# Designing a minibinder for a TfoX N-terminal domain-containing protein

The target is a TfoX N-terminal domain-containing protein from Alphaproteobacteria.

Target sequence: MQRFVAPLPETREVAIMAKAEPSAFVRHIQDELSDLGPVQIDRFFGGWAYVVADKRFAVSIKDRLYFRVDQALKDALITEGCQPFTYEKGGKTVVVHRFYEAPVDCLDDRDALLHWAGRALSAEDDELRG

Starting binder: QPRRRRRFSRREQIEYARETLEQILEYADAFLQDPDAIEDEDVEFMINFLQDVLEDEEFAQEFQGYEEEMQEFLALLLRYRRRRR

The two are predicted to dock like this:
């Protein structure tokens, strides 16, 4: 695949080589989640993923925390008033249904954070409805 | 952190898209070496994202320097999905 190993346009190549580091927010969440086990931080599309025992159960995008859901967790987070991750495309909103933003209490209540994250860690790989 | 969720600004959305695209294109080497090492969920996300960027006039303008590479990788991902390895 020559294009992925060959020199790219100068602007693109510079952007690719300028890699971000996890923010203080990401490292704080990592530390708060350590009661679930050793937490690895991996790169994830536009952000960072939290991994325990090879399960990628949460991500941070622009310093907001999202849980990877199964259907039961999705329904529970919707009941809490949480929204899925979205981005904009051509005046339309693209919804990423697999990830729901953590309830706001998670940001300043460690017990709440561990409760919801533990449910995300236990979530199944099911098909989502809706 | 505020309790209420601030919506992402347009600038933040562009920044997200740039960072996401950069990471997707880094996956290309891993995908060529072993497509099965990339989770199907991630393959689906990359396909959808690349299609979204290529279809959006504002994103397409922002990422002009990557258009050929995006189209090439999208074609590879679509061929892989069709074979369902």
């Amino acid at each position: 695949m020559q294009r992925f190993v060959a020199p790219l346009p100068e602007t693109r190549e510079v952007a690719i080589m300028a890699k971000a580091e996890p923010s203080a927010f990401v490292r704080h969440i990592q530390d708060e989640l350590s009661d679930l086990g050793p937490v690895q931080i991996d790169r994830f599309f536009g952000g960072w993923a939290y991994v325990v025992a090879d399960k990628r159960f949460a991500v941070s995008i622009k310093d907001r925390l999202y849980f990877r859901v199964d259907q039961a967790l999705k329904d529970a987070l919707i009941t809490e008033g949480c929204q899925p991750f979205t981005y904009e495309k051509g005046g339309k909103t693209v919804v990423v249904h697999r990830f729901y933003e953590a309830p706001v209490d998670c940001l300043d209540d460690r017990d709440a954070l561990l409760h919801w994250a533990g449910r995300a860690l236990s979530a199944e790989d099911d098909e989502l409805r809706g | 952190q505020p309790r209420r969720r601030r919506r992402f600004s347009r600038r933040e959305q562009i920044e997200y898209a740039r960072e996401t695209l950069e990471q997707i294109l880094e996956y290309a080497d891993a995908f060529l070496q072993d497509p099965d090492a990339i989770e199907d969920e991630d393959v689906e996300f990359m396909i959808n994202f690349l299609q979204d960027v290529l279809e959006d006039e504002e994103f397409a303008q922002e990422f002009q320097g990557y258009e050929e590479e995006m189209q090439e990788f999208l074609a590879l991902l679509l061929r892989y999905r069709r074979r369902r390895r």

Every structure and binding outcome here is a prediction from a modeled interface, not a measurement.

## Round 1: Asp42Ser

Asp42, in the binder's second helix, rests against target Phe45 and forms a salt bridge with target Arg56. The Asp42Ser variant probably binds far less strongly, by prediction, and cannot be placed reliably on the target. Neutral serine presumably cannot replace the charge pairing. The starting design remains the incumbent, the best so far.

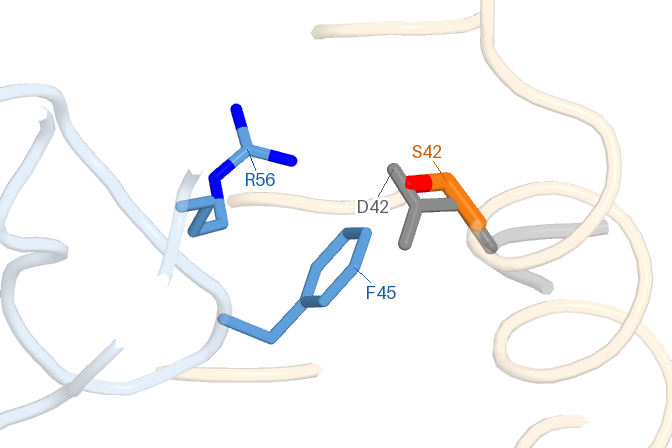
Asp42Ser beside target Phe45 and Arg56, with the old side chain gray, the new one orange and target residues blue. Dashes in these pictures mark polar contacts in a single prediction; the text counts only contacts that most of the models share.

## Round 2: Gln1His/Phe8Glu

In the binder's opening loop, Gln1 makes no lasting contact, while Phe8 lies against target Lys62, Arg64 and Phe85. Gln1His/Phe8Glu, when placed in the incumbent, shifts predicted binding very unfavorably and is dropped. No dependable pose emerges. Losing the ring is a plausible cause, though the mutations are not separated.

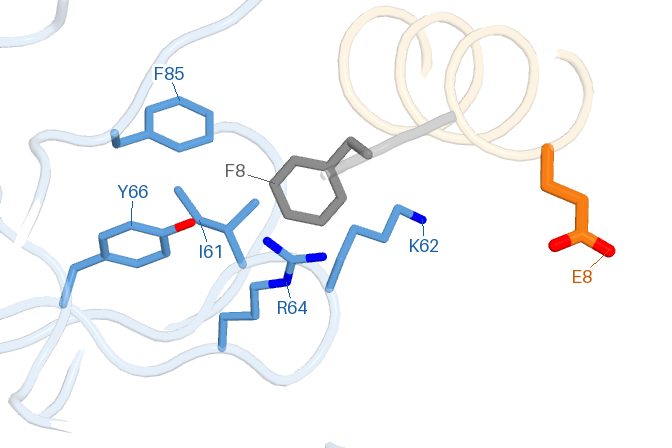
Phe8Glu, overlaid on the earlier pose, near target Lys62, Arg64 and Phe85.

## Round 3: Phe8Met

Methionine now replaces the same ring beside target Lys62, Arg64 and Phe85. Taken alone, Phe8Met may well bind far less tightly than the incumbent in the model, and is rejected. Its placement is uncertain. Hydrophobicity alone seems insufficient, which suggests a need for a flat, rigid ring.

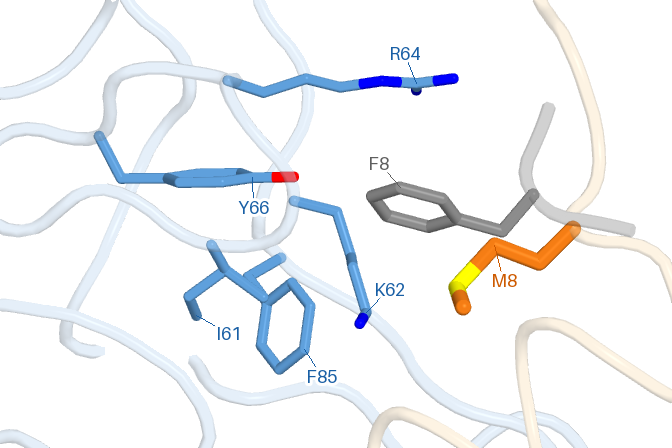
Phe8Met, overlaid on the earlier pose, near target Lys62, Arg64 and Phe85.

## Round 4: Tyr66Leu

Binder Tyr66, in the third helix, touches target Arg12 and hydrogen-bonds to its backbone. Tyr66Leu may render the binder about equally potent in predicted binding, so the incumbent stays. Leucine only grazes Arg12, and binder Arg5 loses contact with target Val104. The tyrosine's hydrogen bond appears dispensable.

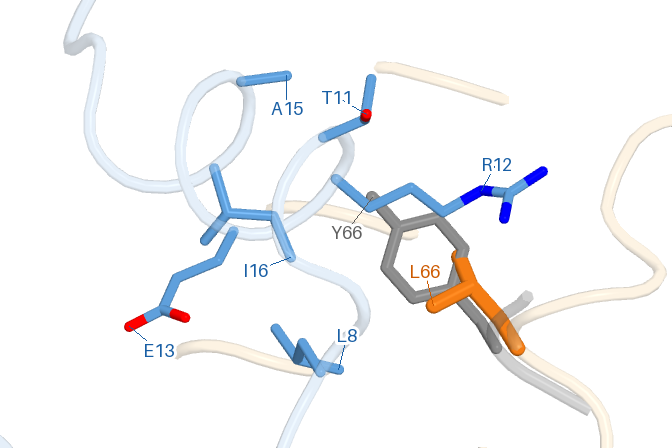
Tyr66Leu near target Arg12 and its neighbors.

## Round 5: Thr20Ser

Thr20, in the binder's first helix, sits against target Phe45 and hydrogen-bonds to the backbone of target Gly46. The Thr20Ser variant is predicted to bind far less strongly and is discarded, with no clear bound arrangement. Serine keeps the hydroxyl, so threonine's methyl group probably supplies packing or holds that hydroxyl in position.

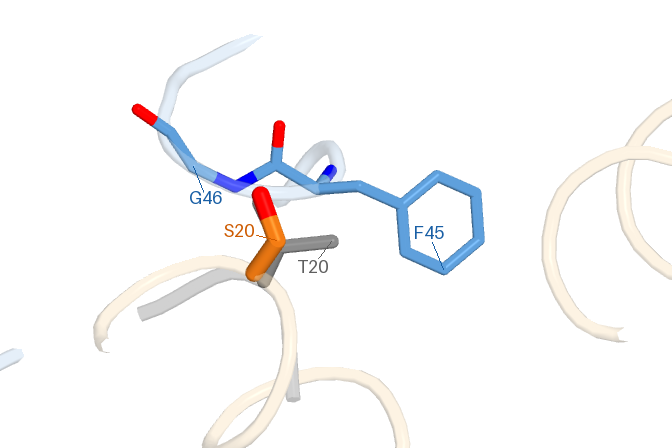
Thr20Ser beside target Phe45 and Gly46.

## Round 6: Arg3Lys/Asp52Met

Binder loop residue Arg3 touches target Val104 and pairs with Asp105. Asp52, in the binder's second helix, hydrogen-bonds to target Tyr87 and pairs with Lys89. Placed in the incumbent, Arg3Lys/Asp52Met shifts computed binding sharply downward and is not kept. The pose is unresolved. Lysine preserves a charge while methionine removes one, making position 52 the likelier, unproven, cause.

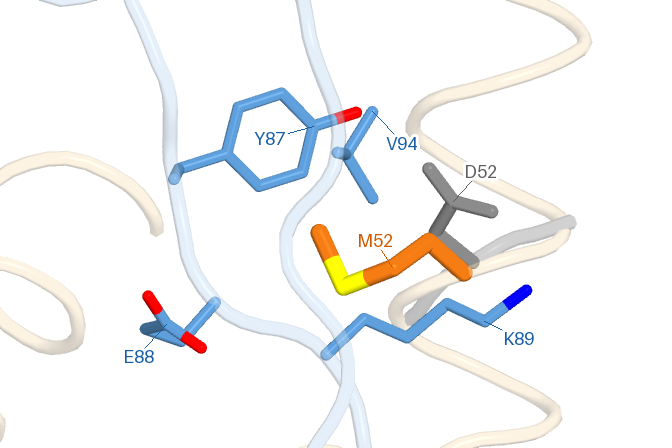
Asp52Met, overlaid on the earlier pose, near target Tyr87 and Lys89.

## Round 7: Glu26Tyr/Tyr66Glu

Glu26, in the binder's first helix, forms a salt bridge with target Arg43, and binder Tyr66 meets target Arg12. Glu26Tyr/Tyr66Glu may well bind much less tightly, by prediction, so the incumbent stands. No trustworthy pose results. Position 66 tolerated leucine, but either its new charge or the lost salt bridge could be responsible.

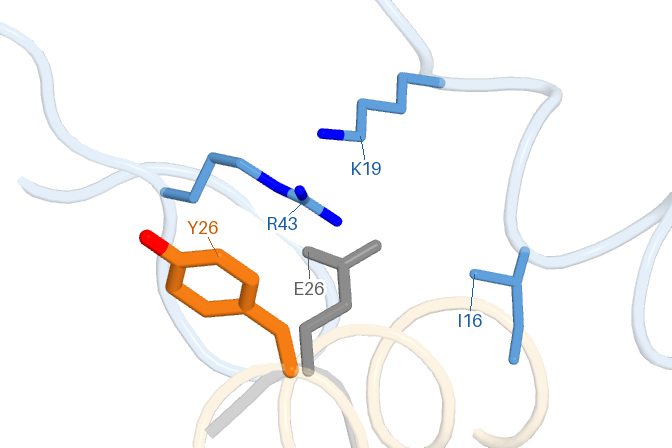
Glu26Tyr, overlaid on the earlier pose, near target Ile16, Lys19 and Arg43.

## Round 8: Glu12Asn/Leu32Gln

In the binder's first helix, Glu12 brushes target Lys62 and Leu32 has no consistent partner. Glu12Asn/Leu32Gln may render the binder less potent in modeled binding and is set aside. Its placement is uncertain, and the sparse original contacts do not explain the loss.

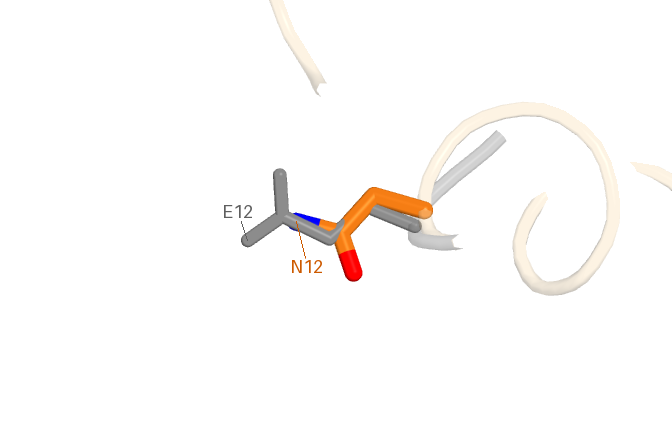
Glu12Asn, with no target residue close enough to draw.

## Round 9: Met46Thr

Met46, in the binder's second helix, leans on target Phe45. The Met46Thr variant probably binds far less strongly in the model, so methionine stays. The variant finds no reliable pose. Short, branched threonine may fail to reach the ring, and it is also less suited to a helix.

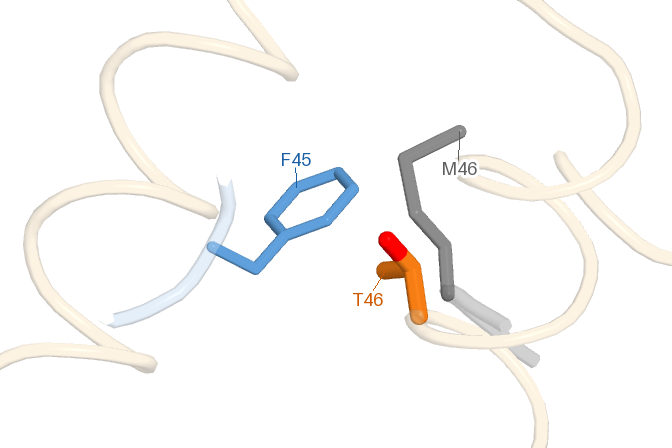
Met46Thr beside target Phe45.

## Round 10: Glu39Arg

Glu39, in the loop before the binder's second helix, makes no persistent target contact. Glu39Arg shifts predicted binding favorably and becomes part of the incumbent.

The arginine lies against target Arg56 despite their like charges. Meanwhile, binder Gln23 and Asp56 lose their packing against target Phae45 and Lys89, respectively. Arginines can stack their flat ends together, which may help, but the contacts do not clearly explain the gain.

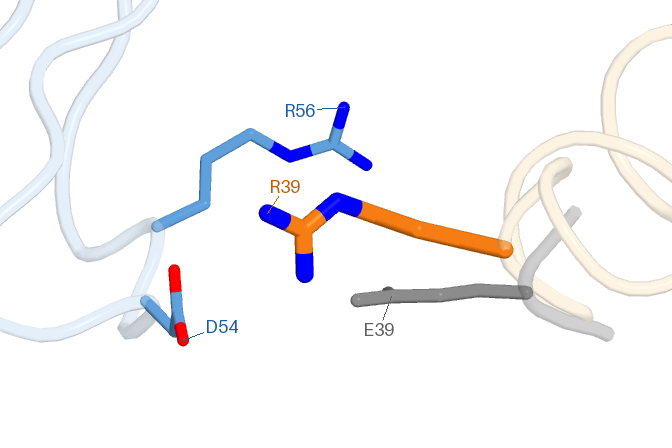
Glu39Arg near target Asp54 and Arg56.

## Round 11: Gln23Glu

Gln23, in the binder's first helix, hydrogen-bonds to the backbone of target Gly46. Taken alone, Gln23Glu is expected to bind less tightly than the incumbent and is dropped. Glutamate keeps that bond and touches target Phe45, while binder Asp56 again meets target Lys89. These contacts do not account for the decline, though a new charge without a salt bridge may be costly.

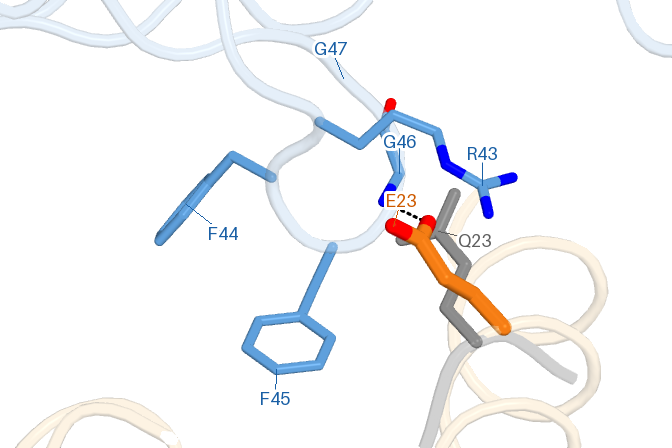
Gln23Glu near target Arg43, Phe45 and Gly46.

## Round 12: Gln23Lys

Lysine next replaces the glutamine bonded to target Gly46. Gln23Lys may render the binder far less potent in computed binding, and the incumbent holds. No convincing pose forms. A long, positive side chain could be repelled by nearby target Arg43 and Lys19.

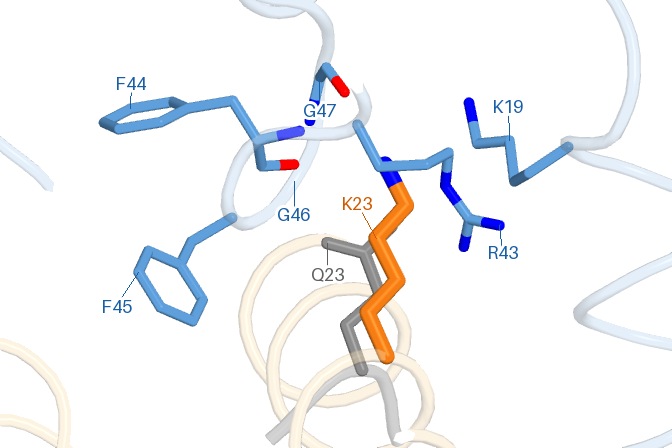
Gln23Lys, overlaid on the earlier pose, near target Lys19, Arg43 and Gly46.

## Round 13: Met46Leu

Leucine takes the place of binder Met46 against target Phe45. The Met46Leu variant is predicted to bind far less strongly and is rejected. It cannot be positioned with confidence. Leucine is hydrophobic and suits helices, so this result and threonine's together suggest that methionine's unbranched reach is what matters.

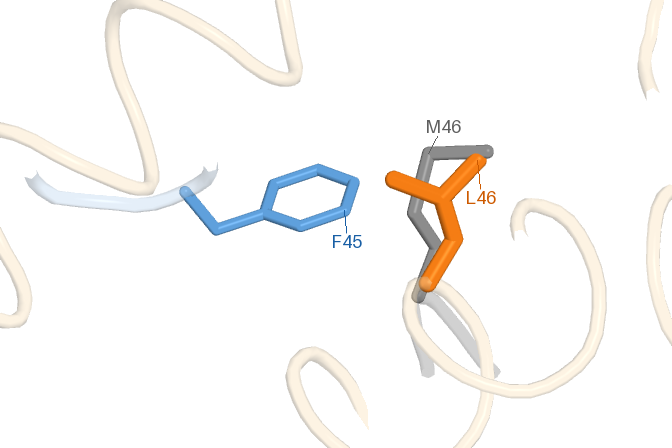
Met46Leu, overlaid on the earlier pose, beside target Phe45.

## Round 14: Gln23Asp

Binder Gln23, still bonded to the backbone of target Gly46, becomes aspartate. Gln23Asp, when placed in the incumbent, shifts modeled binding favorably and is carried forward with Glu39Arg.

Aspartate keeps the bond, nestles against target Phe45 and Arg43, and forms a salt bridge with the latter. Binder Arg3 and Glu26 gain salt bridges to target Asp108 and Lys19, respectively, and binder Asp56 regains its packing against target Lys89. Since glutamate carries the same charge, aspartate's advantage probably lies in a shorter reach that aligns it with Arg43.

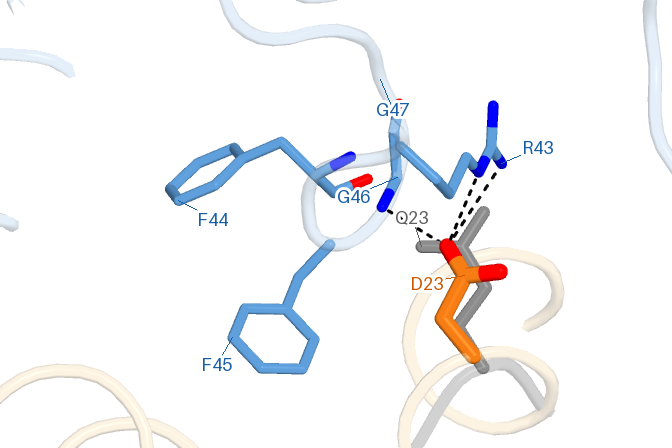
Gln23Asp near target Arg43, Phe45 and Gly46.

## Round 15: Asp42Ser/Asp52Val

In the binder's second helix, Asp42 engages target Phe45 and Arg56, and Asp52 engages target Tyr87 and Lys89. Asp42Ser/Asp52Val may well bind far less tightly than the incumbent, by prediction, and is discarded. Its pose is undetermined. Asp42Ser was already damaging alone, so valine's share is unknown.

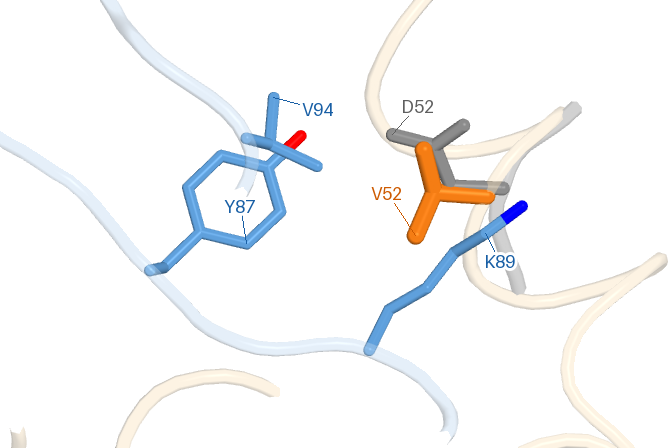
Asp52Val, overlaid on the earlier pose, near target Tyr87, Lys89 and Val94.

## Round 16: Arg10His/Glu19Asp

In the binder's first helix, Arg10 skims target Glu88 and Glu19 pairs with target Lys62. Arg10His/Glu19Asp may leave the binder about equally potent in predicted binding, and is not adopted. The pose shifts: histidine has no stable contact, aspartate only brushes target Arg43 and Gly46, and binder Arg3 loses target Asp108. The Glu19 salt bridge therefore seems nonessential.

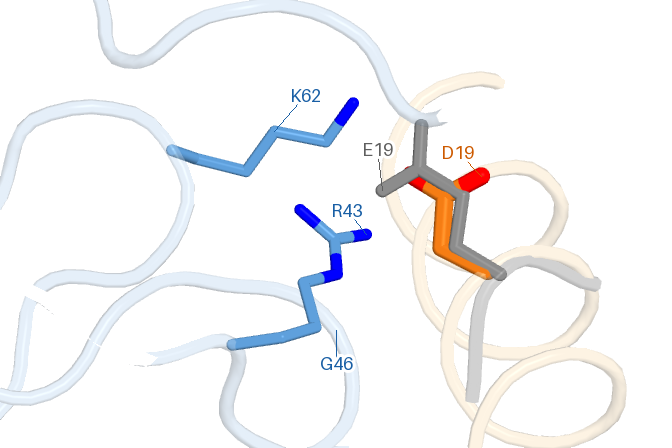
Glu19Asp near target Arg43, Gly46 and Lys62.

## Round 17: Tyr16Trp/Tyr27Leu

Also in the first helix, binder Tyr16 lies against target Gly46, Ile61, Phe85 and Tyr87, while binder Tyr27 touches target Phe45. The Tyr16Trp/Tyr27Leu variant probably binds more strongly, according to the model, and becomes the incumbent.

Tryptophan retains the packing and adds a hydrogen bond to the backbone of target Phe45, a residue that leucine still touches. Binder Arg10 gains a hydrogen bond to target Glu88's backbone, and binder Asp52 settles against target Tyr87. Binder Arg3, Phe49 and Phe59 lose contacts with target Asp108, Tyr87 and Lys89, respectively. Tryptophan's ring NH plausibly helps, but neither mutation is tested alone.

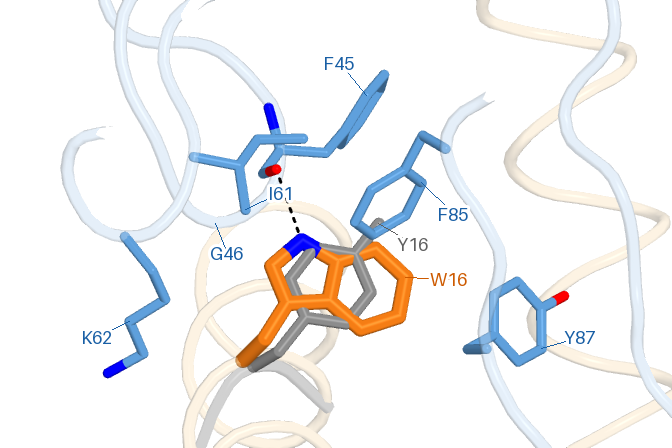
Tyr16Trp near target Phe45, Gly46, Ile61, Phe85 and Tyr87.

## What this target wants from a binder

The best design carries Tyr16Trp/Gln23Asp/Tyr27Leu/Glu39Arg. Its interface is modeled confidently, and its predicted binding is far better than the starting design's.

Final binder: QPRRRRRFSRREQIEWARETLEDILELADAFLQDPDAIRDEDVEFMINFLQDVLEDEEFAQEFQGYEEEMQEFLALLLRYRRRRR

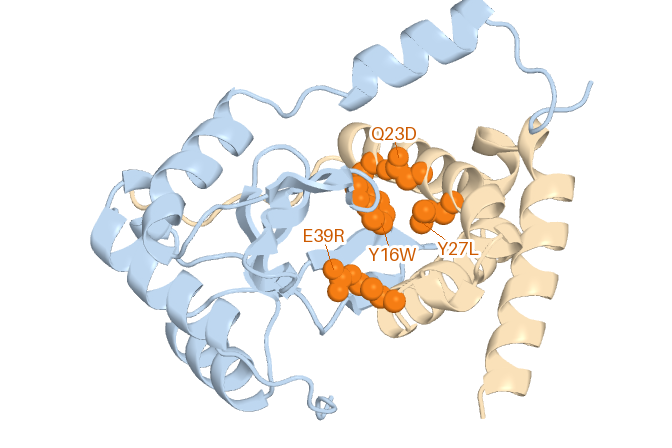
The final complex, with the target pale blue, the binder pale orange and the mutated side chains as orange spheres.

The predictions favor a close fit around target Phe45, supplied by binder Thr20, Ile24, Leu27, Phe45 and Met46. They also favor aromatic rings near target Phe85: phenylalanine at binder position 8 and, at least alongside Leu27, tryptophan at 16.

Around this core, they favor acids facing the target's positive residues: binder Asp23 at target Arg43 and Lys19, Asp42 at target Arg56 and, less certainly, Asp52 at target Lys89. Binder Arg39 is a favored exception to this charge matching, while positions 10, 19 and 66 tolerate some change.

The predictions argue against removing the charge of binder Asp42 or putting lysine or glutamate at position 23. They also disfavor seemingly mild swaps such as Phe8Met, Thr20Ser and Met46Leu, at sites where exact shape appears to matter as much as chemical class.